# Side-chain swaps in a minibinder against EthD

The target is the bacterial ethyl tert-butyl ether degradation protein EthD.

Target sequence: MPMTLQVLYPTEGGTSFDYAYYTGKHMEIVTEHMSAHFDSVLVTRGLAGGPDTPPGFHAVATFTFADQAALDACLAAAGPAVGDIPNFYSGQPQMLIGEQIG

Starting binder sequence: SEEGERAVERAIEEIKKDPGRAREIALEMFEEIRDSEGLSRLEKEYLAFFLMIKLAFIGRENGLDPDDYRDLFGIVMQ

Folding the sequences together gives this model.
């Protein structure tokens, strides 16, 4: 069953986000340690949360996996990427583990 | 869970009071998560992520070497 991992970086609380570091050094770390395990990653920058509403998230990463075993292997290797988060984001990220339904 | 998150927060406060024991305390907490009979695999993964984020922030704030704890994340998957 295809699985997903989303890492969300809320704006709530006036948090800061370094997009250049994120798309550069952080994604190098993600690729080095995690890319053997995920099928794809899509990272998006938040632009809006509705009419006249600023975005609720600075960014969202979406990783896809062939199955639960691939997701588990990826998370087991994710320590270096997770540990790098304070270098670009000042708040508490959120994680959503999902399964593909569409 | 709320209970699991509170346990993680208590471990973090212990590390703040005694940074020299950071790896020992973190290891004990990751092992506690791994060995929990009341948590599903997905709940263990969430708590490990929560713990690692907290460790990364207090490590940066207190000058801890990231190599002292970042390899511990994988313990939960054992």
């Amino acid at each position: 069953m295809p699985m997903t991992l989303q890492v969300l970086y809320p704006t709530e609380g006036g948090t800061s986000f370094d997009y250049a570091y994120y798309t550069g050094k952080h994604m190098e770390i993600v690729t080095e340690h995690m890319s053997a395990h995920f099928d794809s990653v899509l990272v998006t920058r938040g632009l809006a949360g509705g009419p006249d509403t600023p975005p609720g998230f600075h960014a969202v990463a979406t990783f896809t996996f062939a199955d639960q075993a691939a997701l588990d292997a990826c998370l087991a290797a994710a320590g270096p990427a997770v540990g790098d988060i304070p270098n670009f984001y000042s708040g508490q990220p959120q994680m959503l583990i999902g399964e593909q339904i569409g | 869970s709320e209970e699991g998150e509170r346990a993680v927060e208590r471990a973090i406060e212990e590390i703040k009071k005694d940074p020299g024991r950071a790896r020992e305390i973190a290891l004990e907490m990751f092992e506690e998560i791994r060995d929990s009979e009341g948590l599903s695999r997905l709940e263990k993964e969430y708590l490990a992520f929560f713990l690692m984020i907290k460790l990364a922030f207090i490590g940066r704030e207190n000058g801890l070497d990231p190599d002292d704890y970042r390899d511990l994340f994988g313990i939960v998957m054992q």

None of these binders has been made or assayed, and all structures and effects on binding are computed predictions.

(1) The first variant changes the starting binder from R to E at position 41 and F to G at position 57, both in helix 3. With these swaps present, its hold on the target is predicted to loosen greatly. Binder R41 originally forms a salt bridge with target D72, and F57 rests on target P86, S90 and G91. The variant cannot be placed reliably on the target. Charge repulsion and loss of the ring are both plausible causes, but their effects cannot be separated. The start remains the running best.

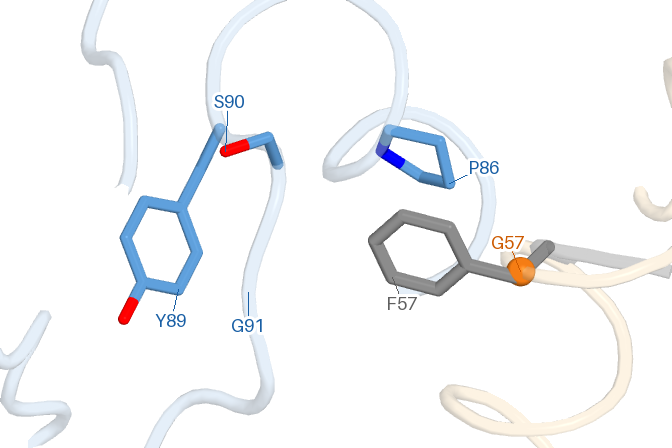
F to G at position 57, overlaid on the starting pose near target P86, Y89, S90 and G91, with the old side chain gray, the new orange and target residues blue. Each close-up shows one of several predicted models, with close polar atoms joined by dashes; the text goes by what most predictions agree on, which may be fewer bonds.

(2) The variant with I to V at position 53, in helix 3, is predicted to be a better binder than the running best. Isoleucine contacts target V82, I85 and P93, whereas valine sits against target loop residues Q92 and P93. Valine keeps the branched, nonpolar shape with one carbon fewer, which may let the helix settle more easily against that loop. The swap is carried forward.

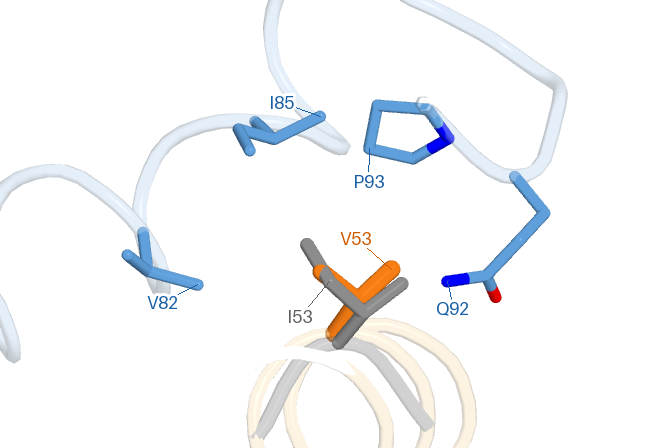
I to V at position 53, with target V82, I85, Q92 and P93.

(3) The swap of R to V at position 70, in helix 4, amounts to a large predicted gain for binding. Arginine lies against target G83 and hydrogen-bonds to its backbone, while valine covers target G79 and P80. Glycine and proline leave a shallow, uncharged surface on the target helix, which probably suits a compact hydrophobic group better than a long, charged one. This variant becomes the running best.

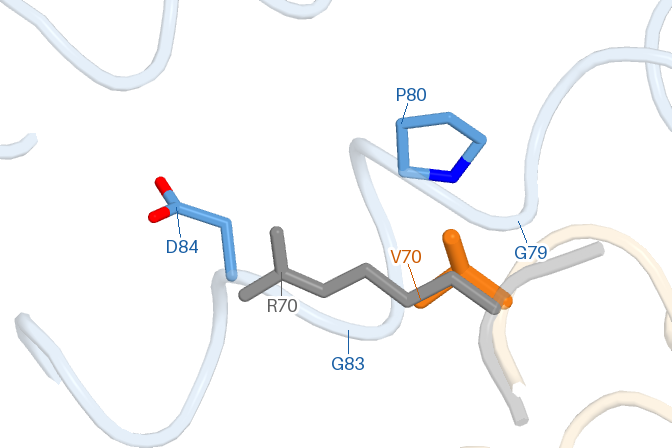
R to V at position 70, with target G79, P80, G83 and D84.

(4) With L to Y at position 42 and R to K at position 60, at opposite ends of helix 3, predicted binding improves. Tyrosine retains leucine's contact with target I97 and adds a hydrogen bond to target Q68. Lysine keeps arginine's packing and backbone hydrogen bond at target P86 but loses a hydrogen bond to target N87. Binder R41 also stops packing against target D72, though their salt bridge persists. Tyrosine's added bond is a plausible source of the gain, but neither swap is isolated. Both are carried forward.

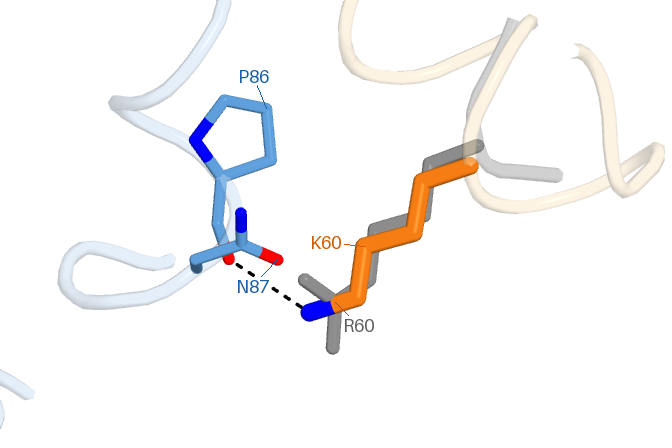
R to K at position 60, with target P86 and N87.

(5) The variant with F to T at position 50 and F to V at position 73 is computed to engage the target less strongly than the running best. Binder F50, in helix 3, leans on target Q92, and F73, in helix 4, spans target L75, A78, G79 and V82. Both smaller replacements only graze the target. Lost packing probably explains the decline, although the share of each swap is unknown. Neither is kept.

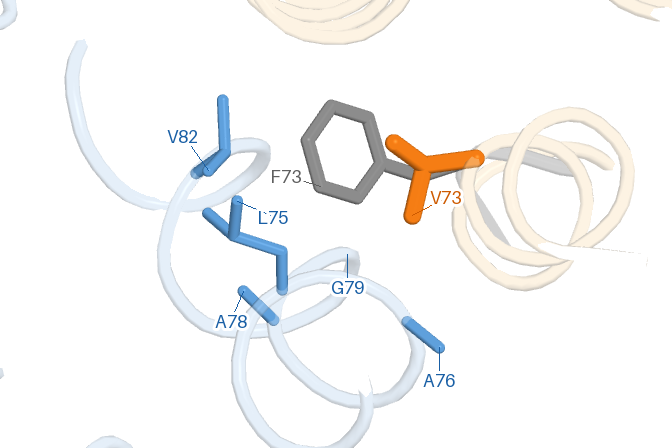
F to V at position 73, with target L75, A76, A78, G79 and V82.

(6) Given K to L at position 60, the binder's hold is expected to stay about the same. Leucine still lies against target P86 but cannot donate lysine's hydrogen bond to its backbone, and binder F73 loses contact with target L75. Nonpolar contact with the proline may therefore be enough at this position. The running best retains lysine.

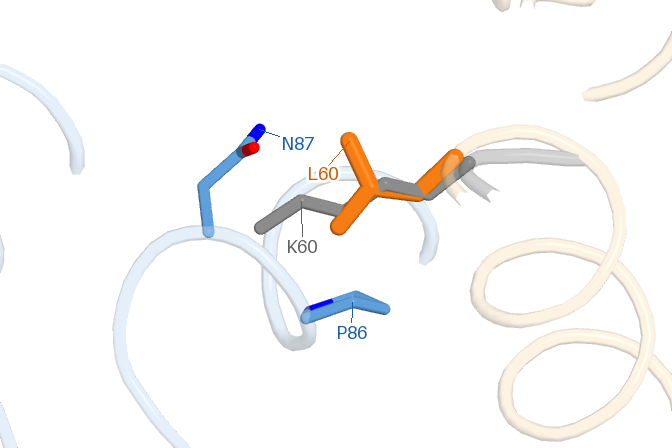
K to L at position 60, with target P86 and N87.

(7) The swap of A to V at position 56, in helix 3, is a large loss for modelled binding. Both residues meet target G83 and P86, but the surrounding contacts shift. Binder F50, F57 and F73 lose target Q92, G91 and V82, respectively, while binder Y42 gains target Q68 and F57 gains target I85. The helices probably approach too closely here to admit a branched side chain without disturbing the wider fit. Alanine stays.

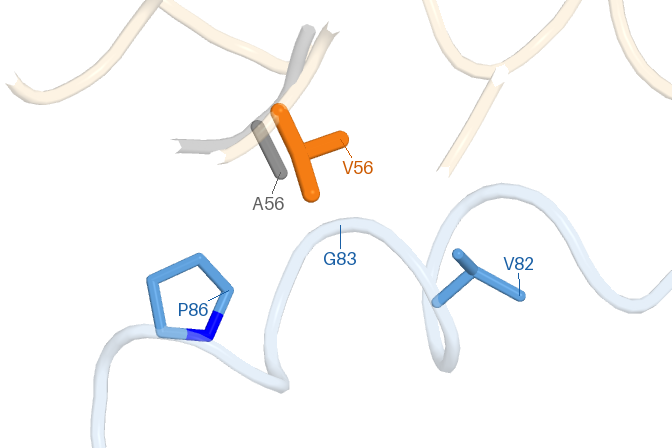
A to V at position 56, with target V82, G83 and P86.

(8) When it comes to F to Y at position 73, predicted binding gets much worse. Tyrosine keeps target L75 and reaches A76 but gives up A78, G79 and V82. Binder M77 also loses target D72 and L75. New contacts from binder M52 to target G79 and from binder K60 to target N87 do not compensate. The hydroxyl likely fits poorly in this snug, nonpolar patch and displaces the ring. The swap is not kept.

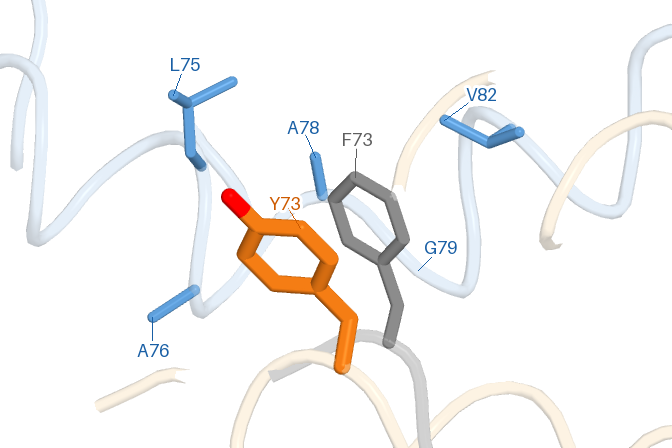
F to Y at position 73, with target L75, A76, A78, G79 and V82.

(9) The variant with F to R at position 57 is predicted to engage the target about as strongly as the running best. Arginine preserves contact with target P86 and exchanges the ring's packing against target S90 and G91 for backbone hydrogen bonds to Y89 and G91. Elsewhere, binder M52 gains target G83 and binder F73 loses target L75. Polar bonds to this loop appear to offset the lost aromatic contact. The running best is unchanged.

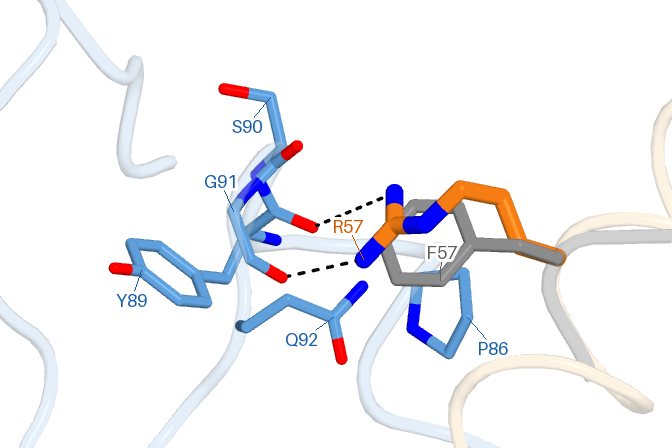
F to R at position 57, with target P86, Y89, S90, G91 and Q92.

(10) With Y to I at position 46, in helix 3, the binder's predicted grip holds roughly steady. Tyrosine only brushes target M95 in the running best, whereas isoleucine packs against it, and binder Y42 adds packing with target Q68. The extra contact brings no clear benefit, suggesting that this position contributes little. Tyrosine is retained.

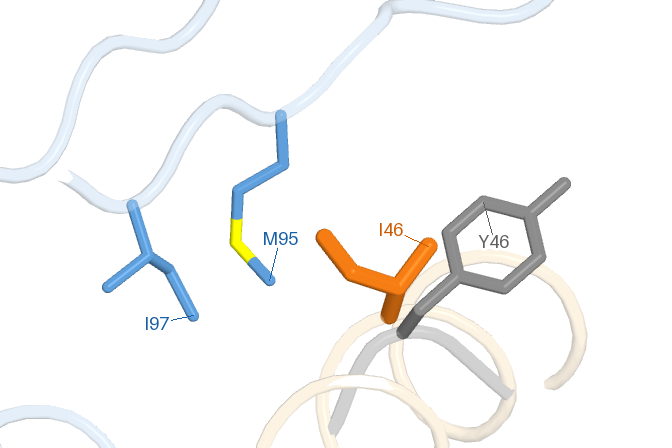
Y to I at position 46, with target M95 and I97.

(11) The variant with F to K at position 49, in helix 3, is modelled as about as good a binder as the running best. Phenylalanine bridges target V82, P93 and M95. Lysine keeps contact with target P93 and hydrogen-bonds to its backbone and to target Q92. Binder F50 gains a backbone hydrogen bond with target Q92 and binder M52 reaches target G83, while binder R41, E45 and F57 shed some packing. The polar bonds may repay the lost hydrophobic contact. Phenylalanine stays.

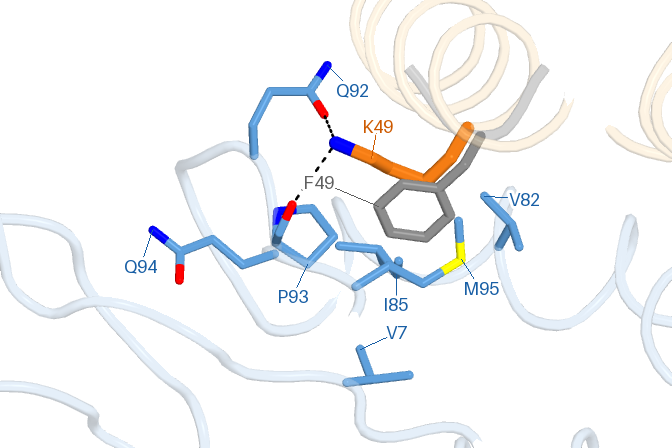
F to K at position 49, with target residues including V82, Q92, P93 and M95.

(12) Together, M to T at position 52 and M to W at position 77 are a large predicted loss for binding. In helix 3, threonine maintains methionine's contact with target V82. In helix 4, M77 lies along target D72, L75 and A76, but tryptophan merely skims A76. Contacts also rearrange at binder Y42, E45, V53 and F57. The rigid indole may fit poorly where a flexible chain lay, and threonine is less favorable in a helix, so either swap could contribute. Neither is adopted.

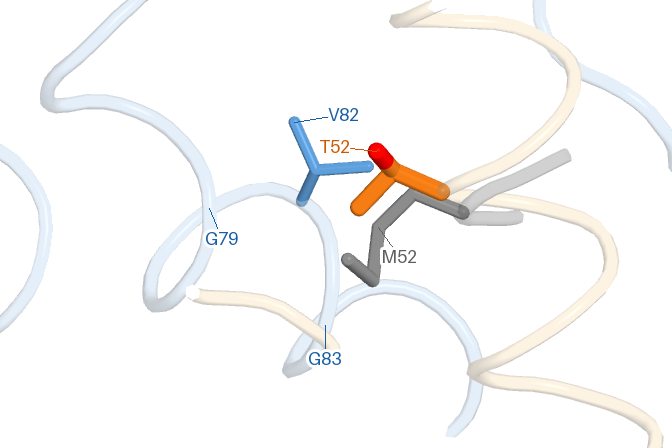
M to T at position 52, with target G79, V82 and G83.

(13) For F to M at position 49 combined with V to K at position 70, computed binding gets far worse. Methionine touches target L75 and M95 but loses the ring's contacts with target V82 and P93. Lysine hardly reaches target G79, where valine covers both G79 and P80. Packing thus thins on both binder helices, amid other contact shifts, and this pair alone cannot show which swap matters more. The running best stands.

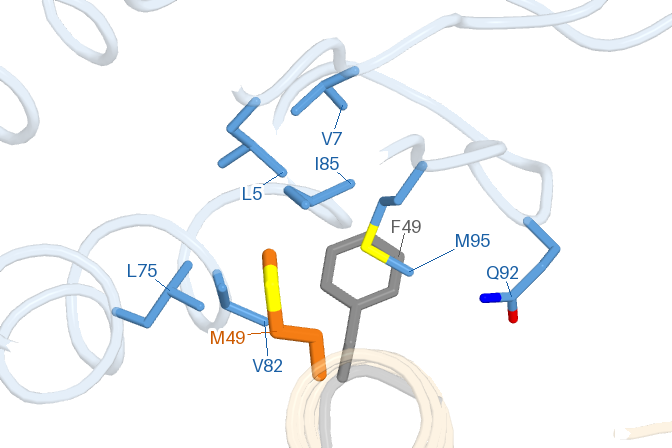
F to M at position 49, with target residues including L75, V82, I85 and M95.

(14) The variant with E to R at position 45, in helix 3, is expected to engage the target about as strongly as the running best. Glutamate sits near the like-charged target D72, whereas arginine forms a salt bridge with it, and both lie against target L75 and I97. The contacts do not explain why the better charge pairing brings no gain. Glutamate remains.

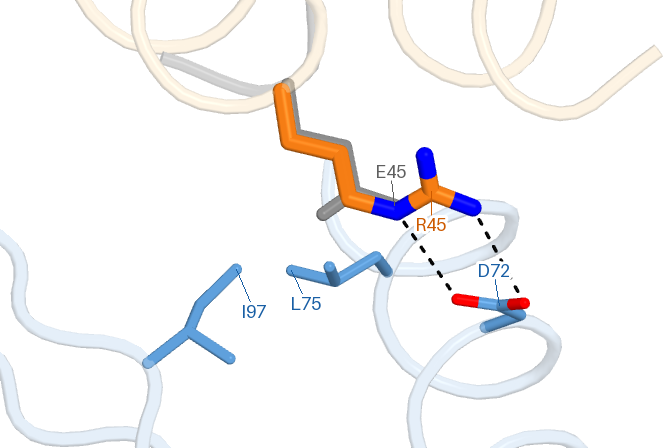
E to R at position 45, with target D72, L75 and I97.

(15) With F to L at position 50 in place, the binder's hold is predicted to stay much as it is. Both side chains rest against target Q92. An aliphatic group that reaches this residue appears to serve as well as an aromatic ring. The running best keeps phenylalanine.

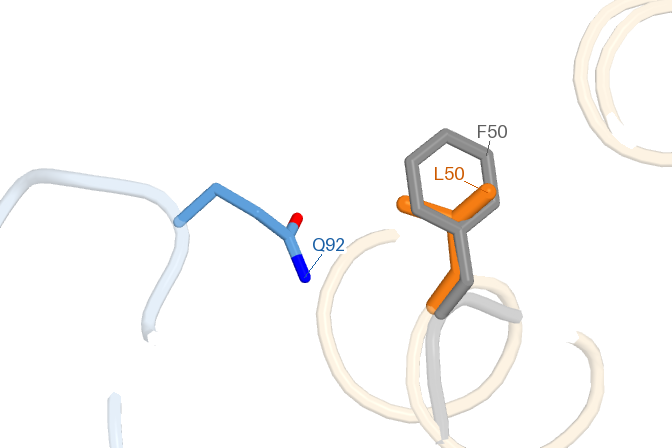
F to L at position 50, with target Q92.

(16) The variant with only F to M at position 49 is predicted to be a far worse binder than the running best. Methionine retains target M95 but loses V82 and P93, and binder K60 no longer packs against target P86. This swap could therefore account for the decline in variant 13, leaving the effect of lysine at position 70 unresolved. Unlike lysine in variant 11, methionine neither reaches target P93 nor adds hydrogen bonds, which may explain why the seemingly milder swap costs more. It is not kept.

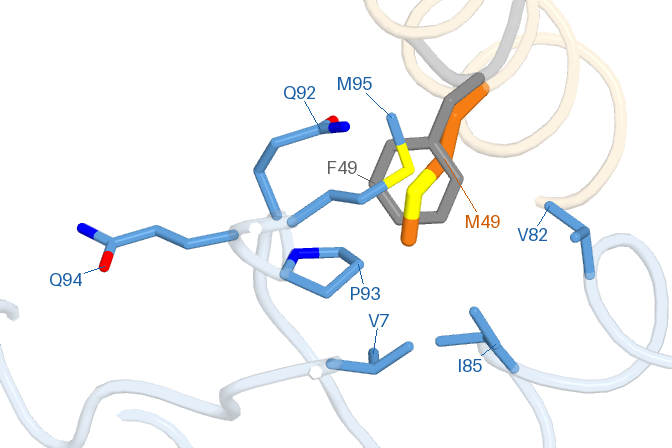
F to M at position 49, with target residues including V82, Q92, P93 and M95.

(17) The swap of F to H at position 57 is roughly neutral for predicted binding. Histidine preserves the contacts with target P86 and S90 and replaces packing against target G91 with a hydrogen bond to its backbone. As with arginine, a polar residue seems acceptable if it covers the proline and bonds to the loop. The running best is unchanged.

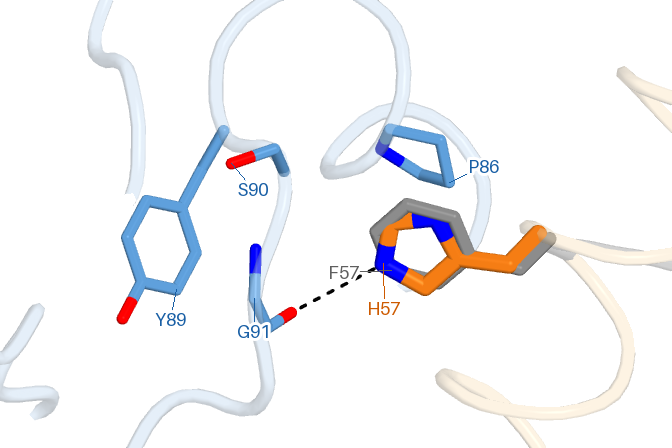
F to H at position 57, with target P86, Y89, S90 and G91.

The best design overall is variant 4, which carries L to Y at position 42, I to V at position 53, R to K at position 60 and R to V at position 70. It is predicted to bind far better than the start, and its interface is modelled with confidence.

Final binder sequence: SEEGERAVERAIEEIKKDPGRAREIALEMFEEIRDSEGLSRYEKEYLAFFLMVKLAFIGKENGLDPDDYVDLFGIVMQ

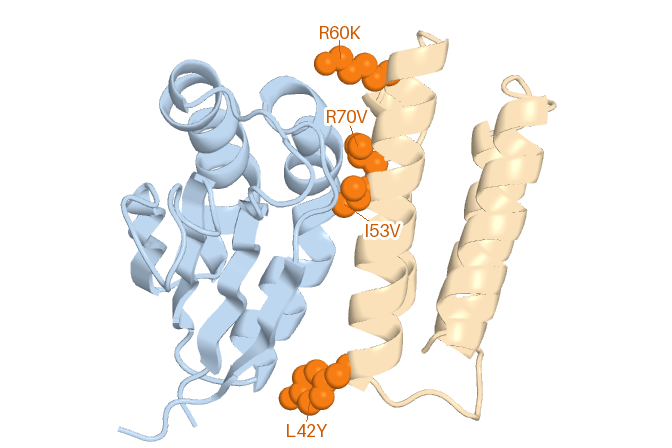
The final complex, with the target pale blue, the binder pale orange and side chains that differ from the start shown as orange spheres.

The predictions favor a closely fitted, mostly nonpolar face on binder helices 3 and 4, set against the target's helical surface from L75 to P86 and the loop and strand that follow. Compact side chains are preferred at three binder positions: valine at 70 over target G79 and P80, alanine at 56 against target G83 and P86, and valine at 53 beside target Q92 and P93. Binder position 73 favors phenylalanine. Position 49 appears to need a side chain that reaches target P93, either phenylalanine with its broad packing or lysine with its hydrogen bonds.

Other binder positions allow more choice. Predicted binding is similar with phenylalanine, arginine or histidine at 57, lysine or leucine at 60, phenylalanine or leucine at 50, tyrosine or isoleucine at 46, and glutamate or arginine at 45. Binder R41, which pairs with target D72, binder Y42, which bonds to target Q68, and the methionines at 52 and 77 are reasonable to keep, though their support comes only from paired swaps.

The predictions disfavor added bulk at 56, a ring hydroxyl at 73 and methionine at 49. They also disfavor shrinking 50 and 73 together, combining glutamate at 41 with glycine at 57, and combining threonine at 52 with tryptophan at 77.